# Mutating a minibinder against a Ferrimonas DUF3718 protein

The site on this DUF3718 domain-containing protein from Ferrimonas posed a problem of mixed chemistry. Its largely helical surface placed leucine and valine among polar amides, several arginines and a few acids. A binder had to cover the nonpolar atoms while offering the polar groups something in exchange for the water it displaced.

Target sequence: MKTLLLASAVLMTTTVGATEFVAADNSRETKLCMAAATANTLQMNVAIDRSGYKLQSIARGIACNDEPINFFAARYNDDQRVVDRLNRHSRTKAKVNITDLARNENKTIIIGGSAVQ

Starting binder, 94 residues: DMWDVHVEGLVIFARKLIKYLQGKYEGELEAIIRQAQAAQTPAELKAAFEKARPYYEEALKEVEGWENAEEIKEELNNLFDDFQIEFTEWVRAQ

Predicted starting complex, target first:
């Protein structure tokens, strides 16, 4: 009997419209960025609680693919309450960018989160 | 899974109520948490949420005059509204 080594790469993937989001790593920052792109407001509350960070620290201190998390959320998340909540605690308010979401059909985006200091 | 997210959302809400009520109703709110965690139907989970409503209203009164009252009220209002709105929409879609 041949033994097959199955490499189970459990990739955290979510889909918003036709866009697929793939987490680059398993860090708290990347998980927050995944939520910022894809979560509804309830899921975002859960993600914030699980992170152990305060909302203001997240809104001012987390970058997603090298942009501030509130701008990242405005780019990808269609739940305006998530965007508004992050904006309220951010240094600079992001406007909603529906055009990028509409142009991302059948696209895979790799998301990496980092703490900005 | 959205079911687990709704349960966890309610548990988080109840834990914040324990915190801001400074432990006054801890026994009652822990019972609501256990009810939410034991719920097997949307109606059961909604019943647990409705039991938490008077404590949410009491917490809003309790924090009046605190240094960070407006921030705490915003947090509690978000948790309350997020559950009520998202849970209602999710049940409708089932």
């Amino acid at each position: 009997m041949k033994t097959l080594l199955l490499a189970s790469a459990v990739l955290m993937t979510t889909t918003v419209g036709a866009t697929e989001f793939v987490a680059a790593d398993n860090s708290r920052e990347t998980k927050l960025c995944m939520a910022a792109a894809t979560a509804n407001t309830l899921q975002m509350n859960v993600a914030i609680d699980r992170s152990g960070y305060k909302l203001q620290s997240i809104a001012r201190g987390i970058a997603c693919n090298d942009e501030p998390i509130n701008f990242f959320a405005a780019r990808y998340n269609d739940d305006q309450r998530v965007v508004d909540r992050l904006n309220r605690h951010s240094r600079t308010k992001a406007k909603v960018n529906i055009t990028d979401l509409a142009r991302n059909e059948n696209k895979t985006i790799i998301i990496g989160g980092s703490a900005v200091q | 899974d959205m079911w687990d997210v709704h349960v966890e959302g309610l548990v988080i809400f109840a834990r914040k109520l324990i915190k801001y009520l400074q432990g006054k109703y801890e026994g009652e709110l822990e019972a609501i948490i256990r009810q939410a965690q034991a719920a097997q139907t949307p109606a059961e989970l909604k019943a647990a949420f409705e039991k938490a409503r008077p404590y949410y209203e009491e917490a809003l009164k309790e924090v009046e005059g605190w240094e960070n009252a407006e921030e705490i009220k915003e947090e509690l209002n978000n948790l309350f509204d997020d559950f009520q709105i998202e849970f209602t929409e999710w049940v409708r879609a089932q």

All structures and effects on binding came from a structure prediction model, and none was measured.

The starting binder met the target with helices 1 and 4. Helix 1 lay across target L42, Q43, V46, D49 and R50, while helix 4 faced target N40, T41, L42, N45, R81, R85 and R88. Each round mutated the best design so far, called the template, and was judged against it.

## Round 1: position 6

The variant with H to F at position 6 showed better predicted binding. In helix 1, both the histidine and the phenylalanine rested against target L42. Since the partner stayed the same, the gain probably came from giving the leucine a fully nonpolar ring, with no nitrogens needing water or hydrogen bonds. This variant became the template.

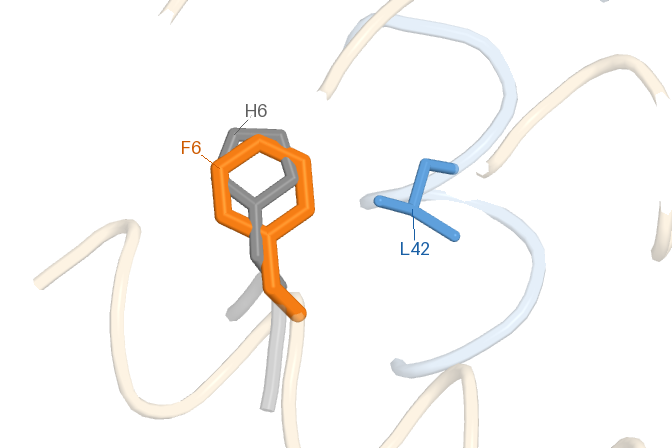
H to F at binder position 6 beside target L42, with the old side chain gray, the new one orange and target residues blue. The close-ups each come from a single predicted structure, whose polar contacts are dashed; the description keeps to bonds found in a majority of the models.

## Round 2: position 82

Mutating D to N at position 82 was predicted to weaken binding sharply. From helix 4, D82 had hydrogen-bonded to target T41 and N45, touched L42 and formed salt bridges with R81 and R85. The variant could not be placed reliably on the target. Asparagine keeps nearly the same shape but is neutral, which suggested that the charge mattered. The template kept D82.

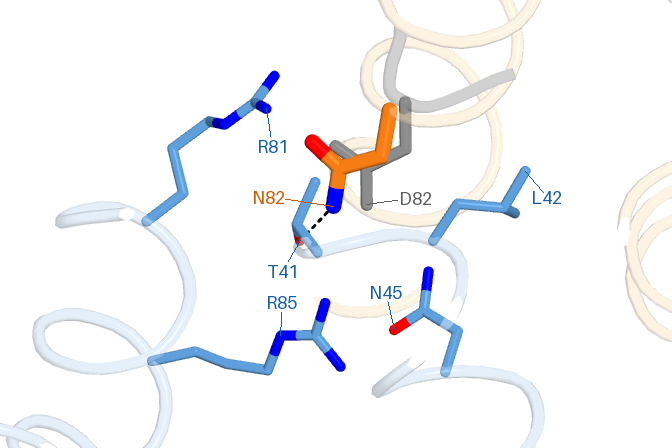
D to N at binder position 82, with target T41, L42, N45, R81 and R85.

## Round 3: position 12

Relative to the template, I to F at position 12 made a much poorer predicted binder. I12, in helix 1, had fitted against target V46 and D49, whereas the variant had no dependable docking position. Both side chains are hydrophobic, so the likelier problem was a rigid ring too large for the space. The mutation was dropped.

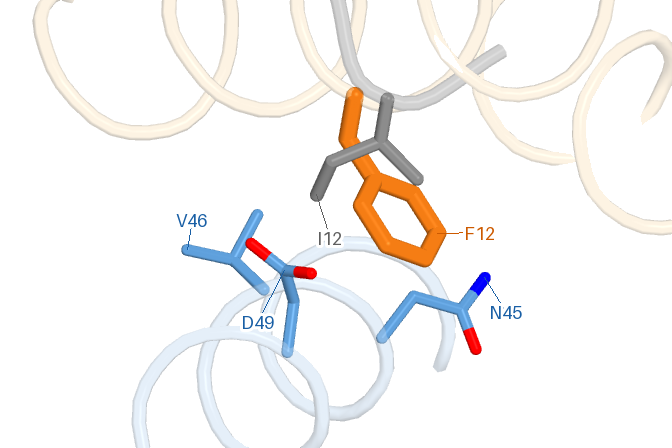
I to F at binder position 12, with target N45, V46 and D49.

## Round 4: positions 74 and 86

Modeling suggested that, with E to V at position 74 and E to D at position 86, the binder lost much of its affinity. In helix 4, E74 had paired with target R88, while E86 had hydrogen-bonded to N40, touched L42 and paired with R81. The variant's placement was uncertain. Valine removed a charge and aspartate shortened a reach, but their effects could not be separated. Neither was kept.

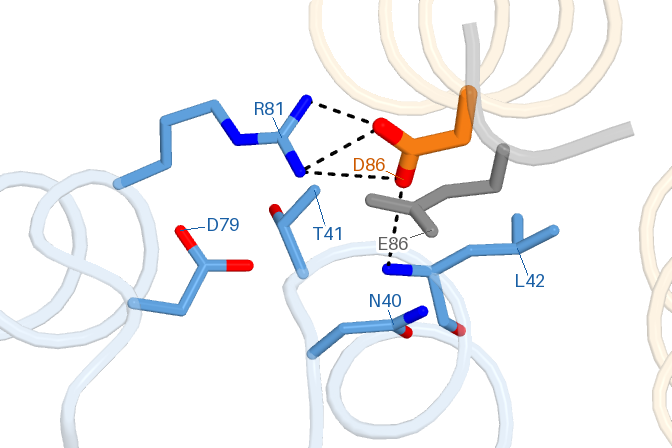
E to D at binder position 86, with target N40, T41, L42, D79 and R81.

## Round 5: position 85

The variant with I to Y at position 85 showed far better predicted binding. The isoleucine in helix 4 had only grazed target R81, but the tyrosine lay against it. An aromatic face suits the flat, charged end of arginine, which may explain the gain. Hydrogen bonds also appeared from binder E74 to target H89 and from binder E86 to target T41. This became the template.

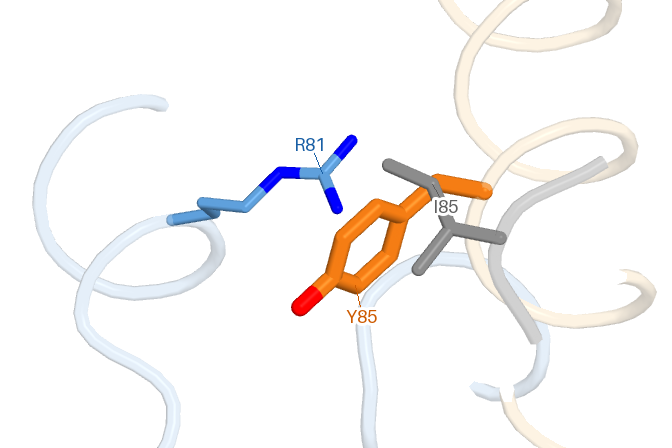
I to Y at binder position 85, with target R81.

## Round 6: position 5

Mutating V to I at position 5 had essentially no effect on predicted binding. The longer side chain in helix 1 kept valine's contacts with target L42 and Q43 and also reached V46, while binder E86 lost its hydrogen bond to target T41. The added contact brought no net benefit, and V5 stayed.

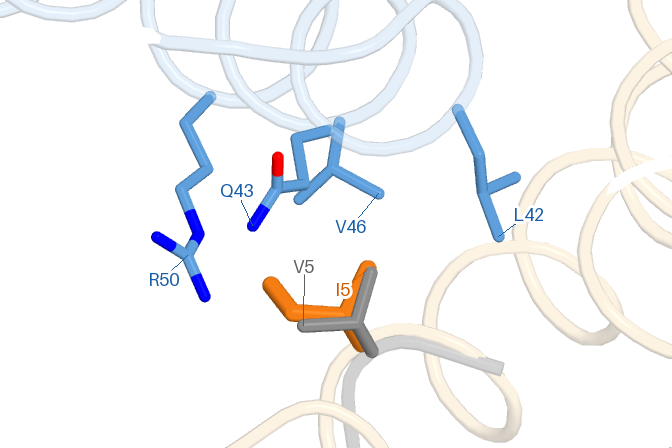
V to I at binder position 5, with target L42, Q43, V46 and R50.

## Round 7: positions 79 and 83

Relative to the template, L to V at position 79 with F to S at position 83 made a far poorer predicted binder. In helix 4, L79 had leaned on target N45 and F83 had brushed target L42. No trustworthy complex emerged for the variant. Both replacements were smaller and less favorable for a helix, so either could have undermined the interface or the fold. Both were discarded.

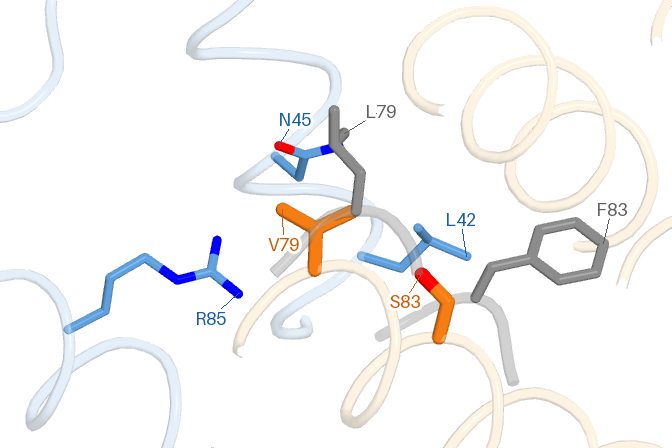
L to V at binder position 79 and F to S at position 83, with target L42, N45 and R85.

## Round 8: position 82

Modeling suggested that, upon mutating D to H at position 82, the binder lost a great deal of affinity. The aspartate had linked target T41, N45, R81 and R85, and without it the binding arrangement was unresolved. Histidine is bulkier and mostly neutral, so it probably could not replace a compact anion beside the arginines. The template was unchanged.

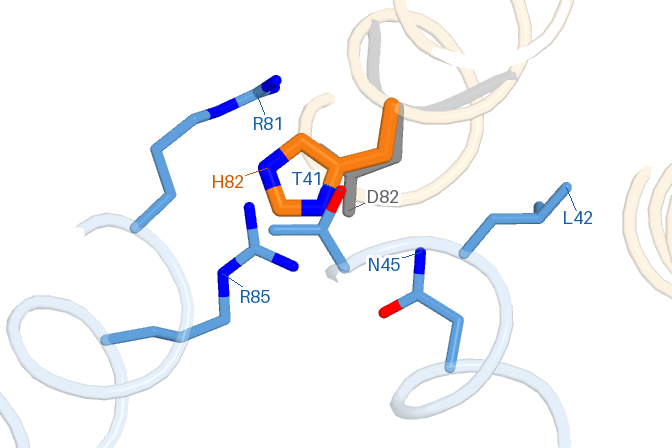
D to H at binder position 82, with the variant laid onto the earlier design's pose beside target T41, L42, N45, R81 and R85.

## Round 9: position 74

The variant with E to H at position 74 showed much poorer predicted binding. Glutamate had made a salt bridge with target R88 and a hydrogen bond with H89, whereas histidine merely touched R88. Binder N78 also lost contact with target R85, and binder E86 its bond to target T41. Proximity to R88 was apparently no substitute for opposite charge, and E74 stayed.

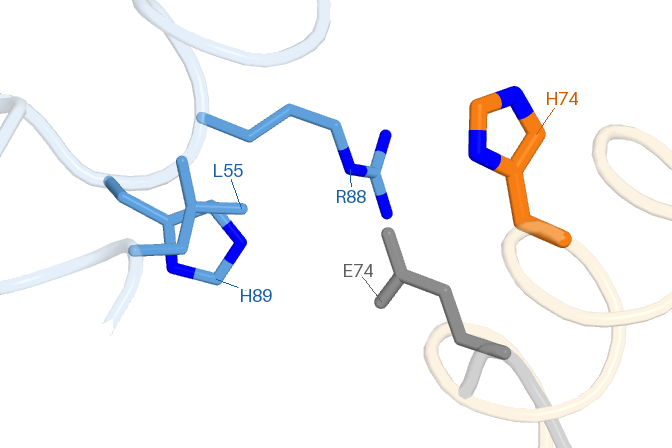
E to H at binder position 74, with target L55, R88 and H89.

## Round 10: positions 74 and 86

Mutating E to Q at position 74 together with E to D at position 86 weakened predicted binding severely. Binder E74 had engaged target R88 and H89, and E86 had hydrogen-bonded to target N40 and T41. The variant found no convincing position. Glutamine preserves length but not charge, and aspartate does the reverse, though the pairing hid each one's share. Neither was carried forward.

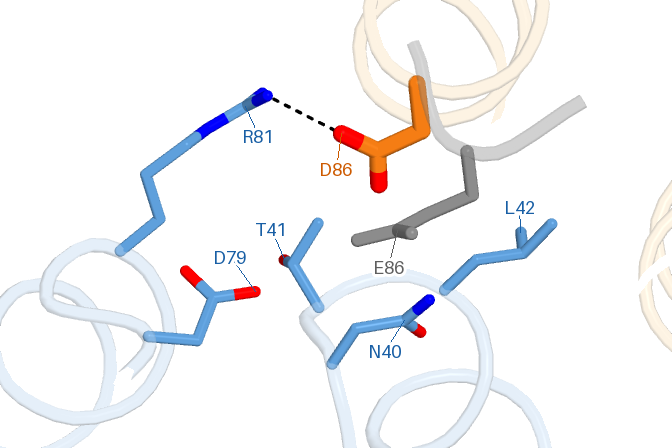
E to D at binder position 86, with target N40, T41, L42, D79 and R81.

## Round 11: position 78

Relative to the template, N to E at position 78 made a much poorer predicted binder. In helix 4, asparagine had hydrogen-bonded to target R85, and glutamate instead formed salt bridges with R85 and R88. However, binder E74 and E86 lost their hydrogen bonds to target H89 and T41, and binder E8 came near the like-charged target D49. The new acid may have competed for arginines already served by binder E74 and D82. N78 was retained.

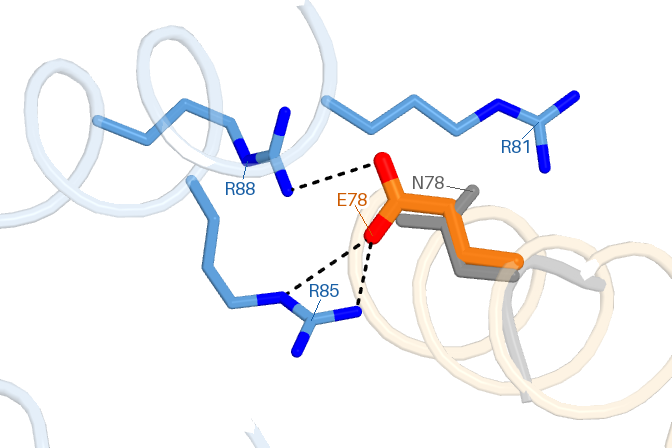
N to E at binder position 78, with the old binder laid onto the new pose beside target R81, R85 and R88.

## Round 12: position 74

Modeling suggested that, upon mutating E to R at position 74, the binder lost much of its affinity. The salt bridge with target R88 gave way to neighboring positive charges, and the hydrogen bond to target H89 vanished, as did that from binder E86 to target T41. Together with the histidine result, this pointed to a need for an acid here. The mutation was dropped.

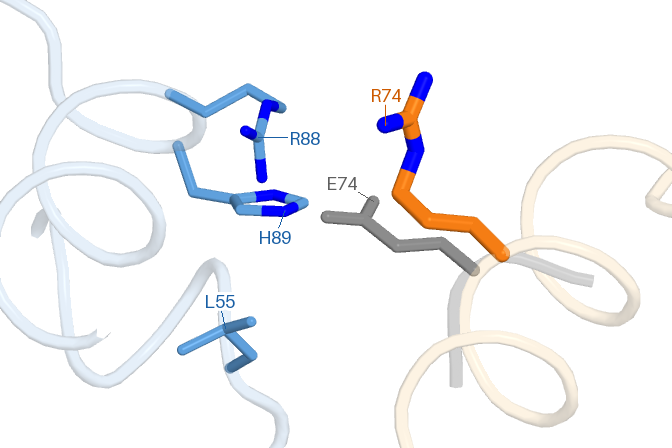
E to R at binder position 74, with target L55, R88 and H89.

## Round 13: positions 68 and 79

The variant with N to D at position 68 and L to F at position 79 showed better predicted binding. Loop position 68 had no lasting target contact before or after. F79 kept leucine's contact with target N45 and extended to L42, which binder F83 now also lay against. Fuller burial of L42 was a plausible cause, although neither mutation was tried alone. Both entered the template.

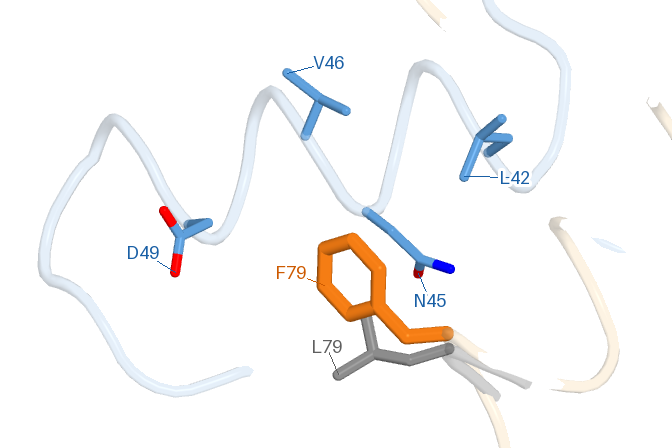
L to F at binder position 79, with target L42, N45, V46 and D49.

## Round 14: positions 35 and 67

Mutating Q to E at position 35 and E to P at position 67 left predicted binding about the same. These positions, in helix 2 and a loop respectively, made no persistent target contact in either form. A salt bridge from binder E71 to target K54 disappeared at no evident cost. The template stood.

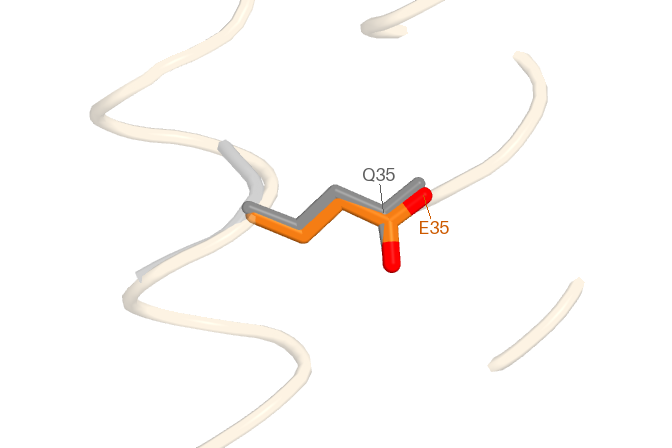
Q to E at binder position 35, with no target residue near enough to draw.

## Round 15: positions 4 and 67

Relative to the template, D to P at position 4 with E to P at position 67 made a roughly equivalent predicted binder. Neither position engaged the target steadily, before or after. Proline is often tolerated in loops and in the first turn of a helix, which may explain the lack of a penalty. Neither mutation was adopted.

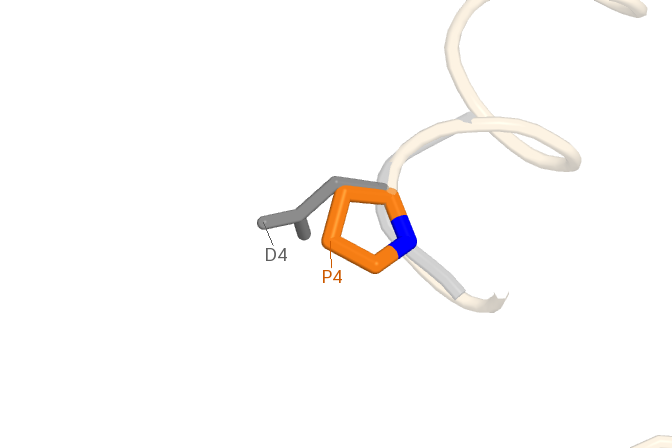
D to P at binder position 4, with no target residue near enough to draw.

## Round 16: position 86

Modeling suggested that, upon mutating E to D at position 86, the binder lost affinity. Aspartate kept the hydrogen bond to target T41 and gained both a salt bridge with R81 and a bond to the L42 backbone, but lost the hydrogen bond to N40. Both acids sat near target D79. Glutamate's longer reach may have mattered, though the contacts did not clearly explain the loss. E86 stayed.

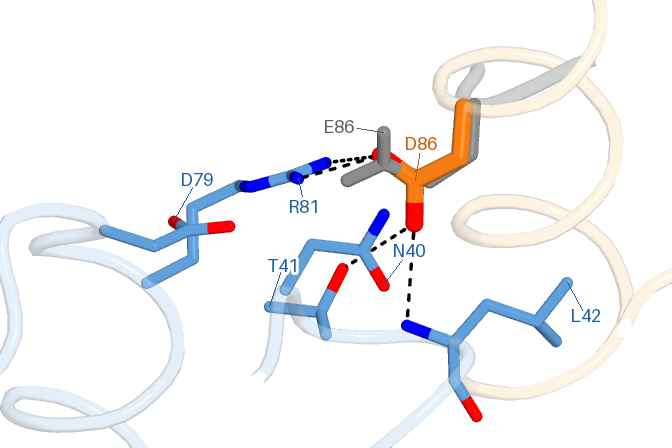
E to D at binder position 86, with target N40, T41, L42, D79 and R81.

## Round 17: position 78

The variant with N to E at position 78, now made on the newer template, showed far poorer predicted binding. Glutamate again paired with target R85 and R88, while the hydrogen bond from this position's backbone to target N45 was lost, along with binder E71's salt bridge to target K54. As in round 11, new ion pairs seemed to come at the expense of the surrounding fit. N78 remained.

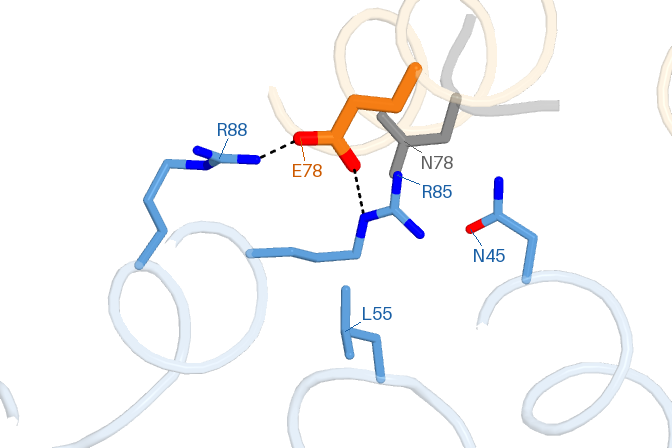
N to E at binder position 78, with target N45, L55, R85 and R88.

## Round 18: position 82

Mutating D to Q at position 82 greatly weakened predicted binding. Aspartate had touched target T41, hydrogen-bonded to N45 and paired with R81 and R85, while the glutamine variant could not be docked with any certainty. Like asparagine and histidine, glutamine can form hydrogen bonds but lacks negative charge, the likeliest common cause. D82 was kept.

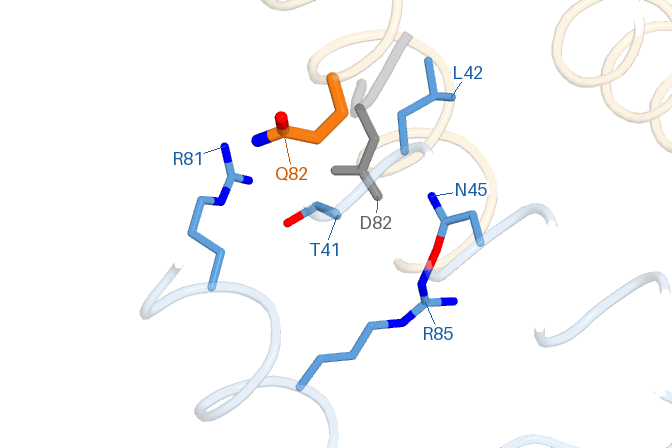
D to Q at binder position 82, with target T41, L42, N45, R81 and R85.

## Round 19: position 40

Relative to the template, Q to T at position 40 made an about equivalent predicted binder. Neither side chain at this loop position held a contact with the target. Binder E71 again lost its salt bridge to target K54 without apparent harm, suggesting that this pair contributed little. The template was unchanged.

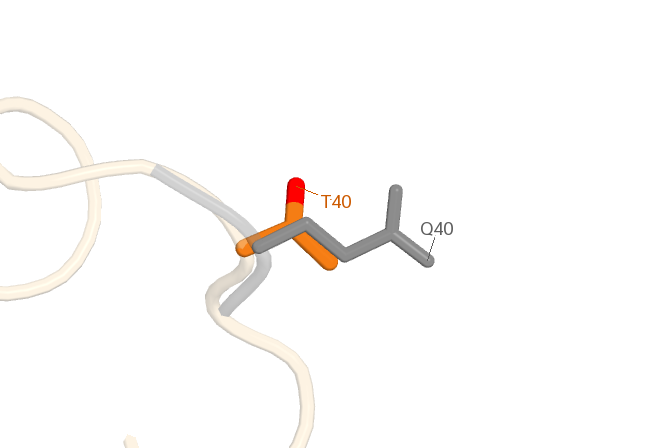
Q to T at binder position 40, with no target residue near enough to draw.

## The final design

The best design was the template from round 13, carrying H to F at position 6, N to D at position 68, L to F at position 79 and I to Y at position 85. It was predicted to bind far better than the start, with a confidently modeled interface.

Final sequence: DMWDVFVEGLVIFARKLIKYLQGKYEGELEAIIRQAQAAQTPAELKAAFEKARPYYEEALKEVEGWEDAEEIKEELNNFFDDFQYEFTEWVRAQ

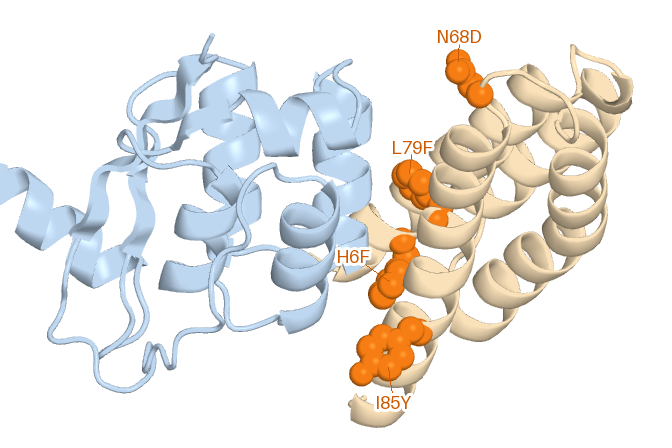
The final complex, with the target pale blue, the binder pale orange and side chains that differ from the start as orange spheres.

## What the predictions favored

The predictions favored nonpolar cover for target L42, supplied by binder V5, F6, F79 and F83, and an aromatic side chain at binder position 85 against target R81. The benefits of F6 and Y85 were seen in isolation, while that of F79 was inferred from a double mutant. Position 5 accepted valine or isoleucine, and position 12, beside target V46 and D49, preferred isoleucine to a bulky ring.

They also favored precisely placed acids on binder helix 4: aspartate at 82 for target N45, R81 and R85, glutamate at 74 for target R88 and H89, and glutamate at 86 for target N40 and T41. Between them, position 78 did better with neutral asparagine than with another acid.

The changes to avoid, by these predictions, were removing the negative charge at binder position 74 or 82, shortening 86, introducing glutamate at 78 or phenylalanine at 12, and shrinking 79 and 83 together. Mutations confined to positions without target contact made little difference, and extra salt bridges did not by themselves mean better predicted binding.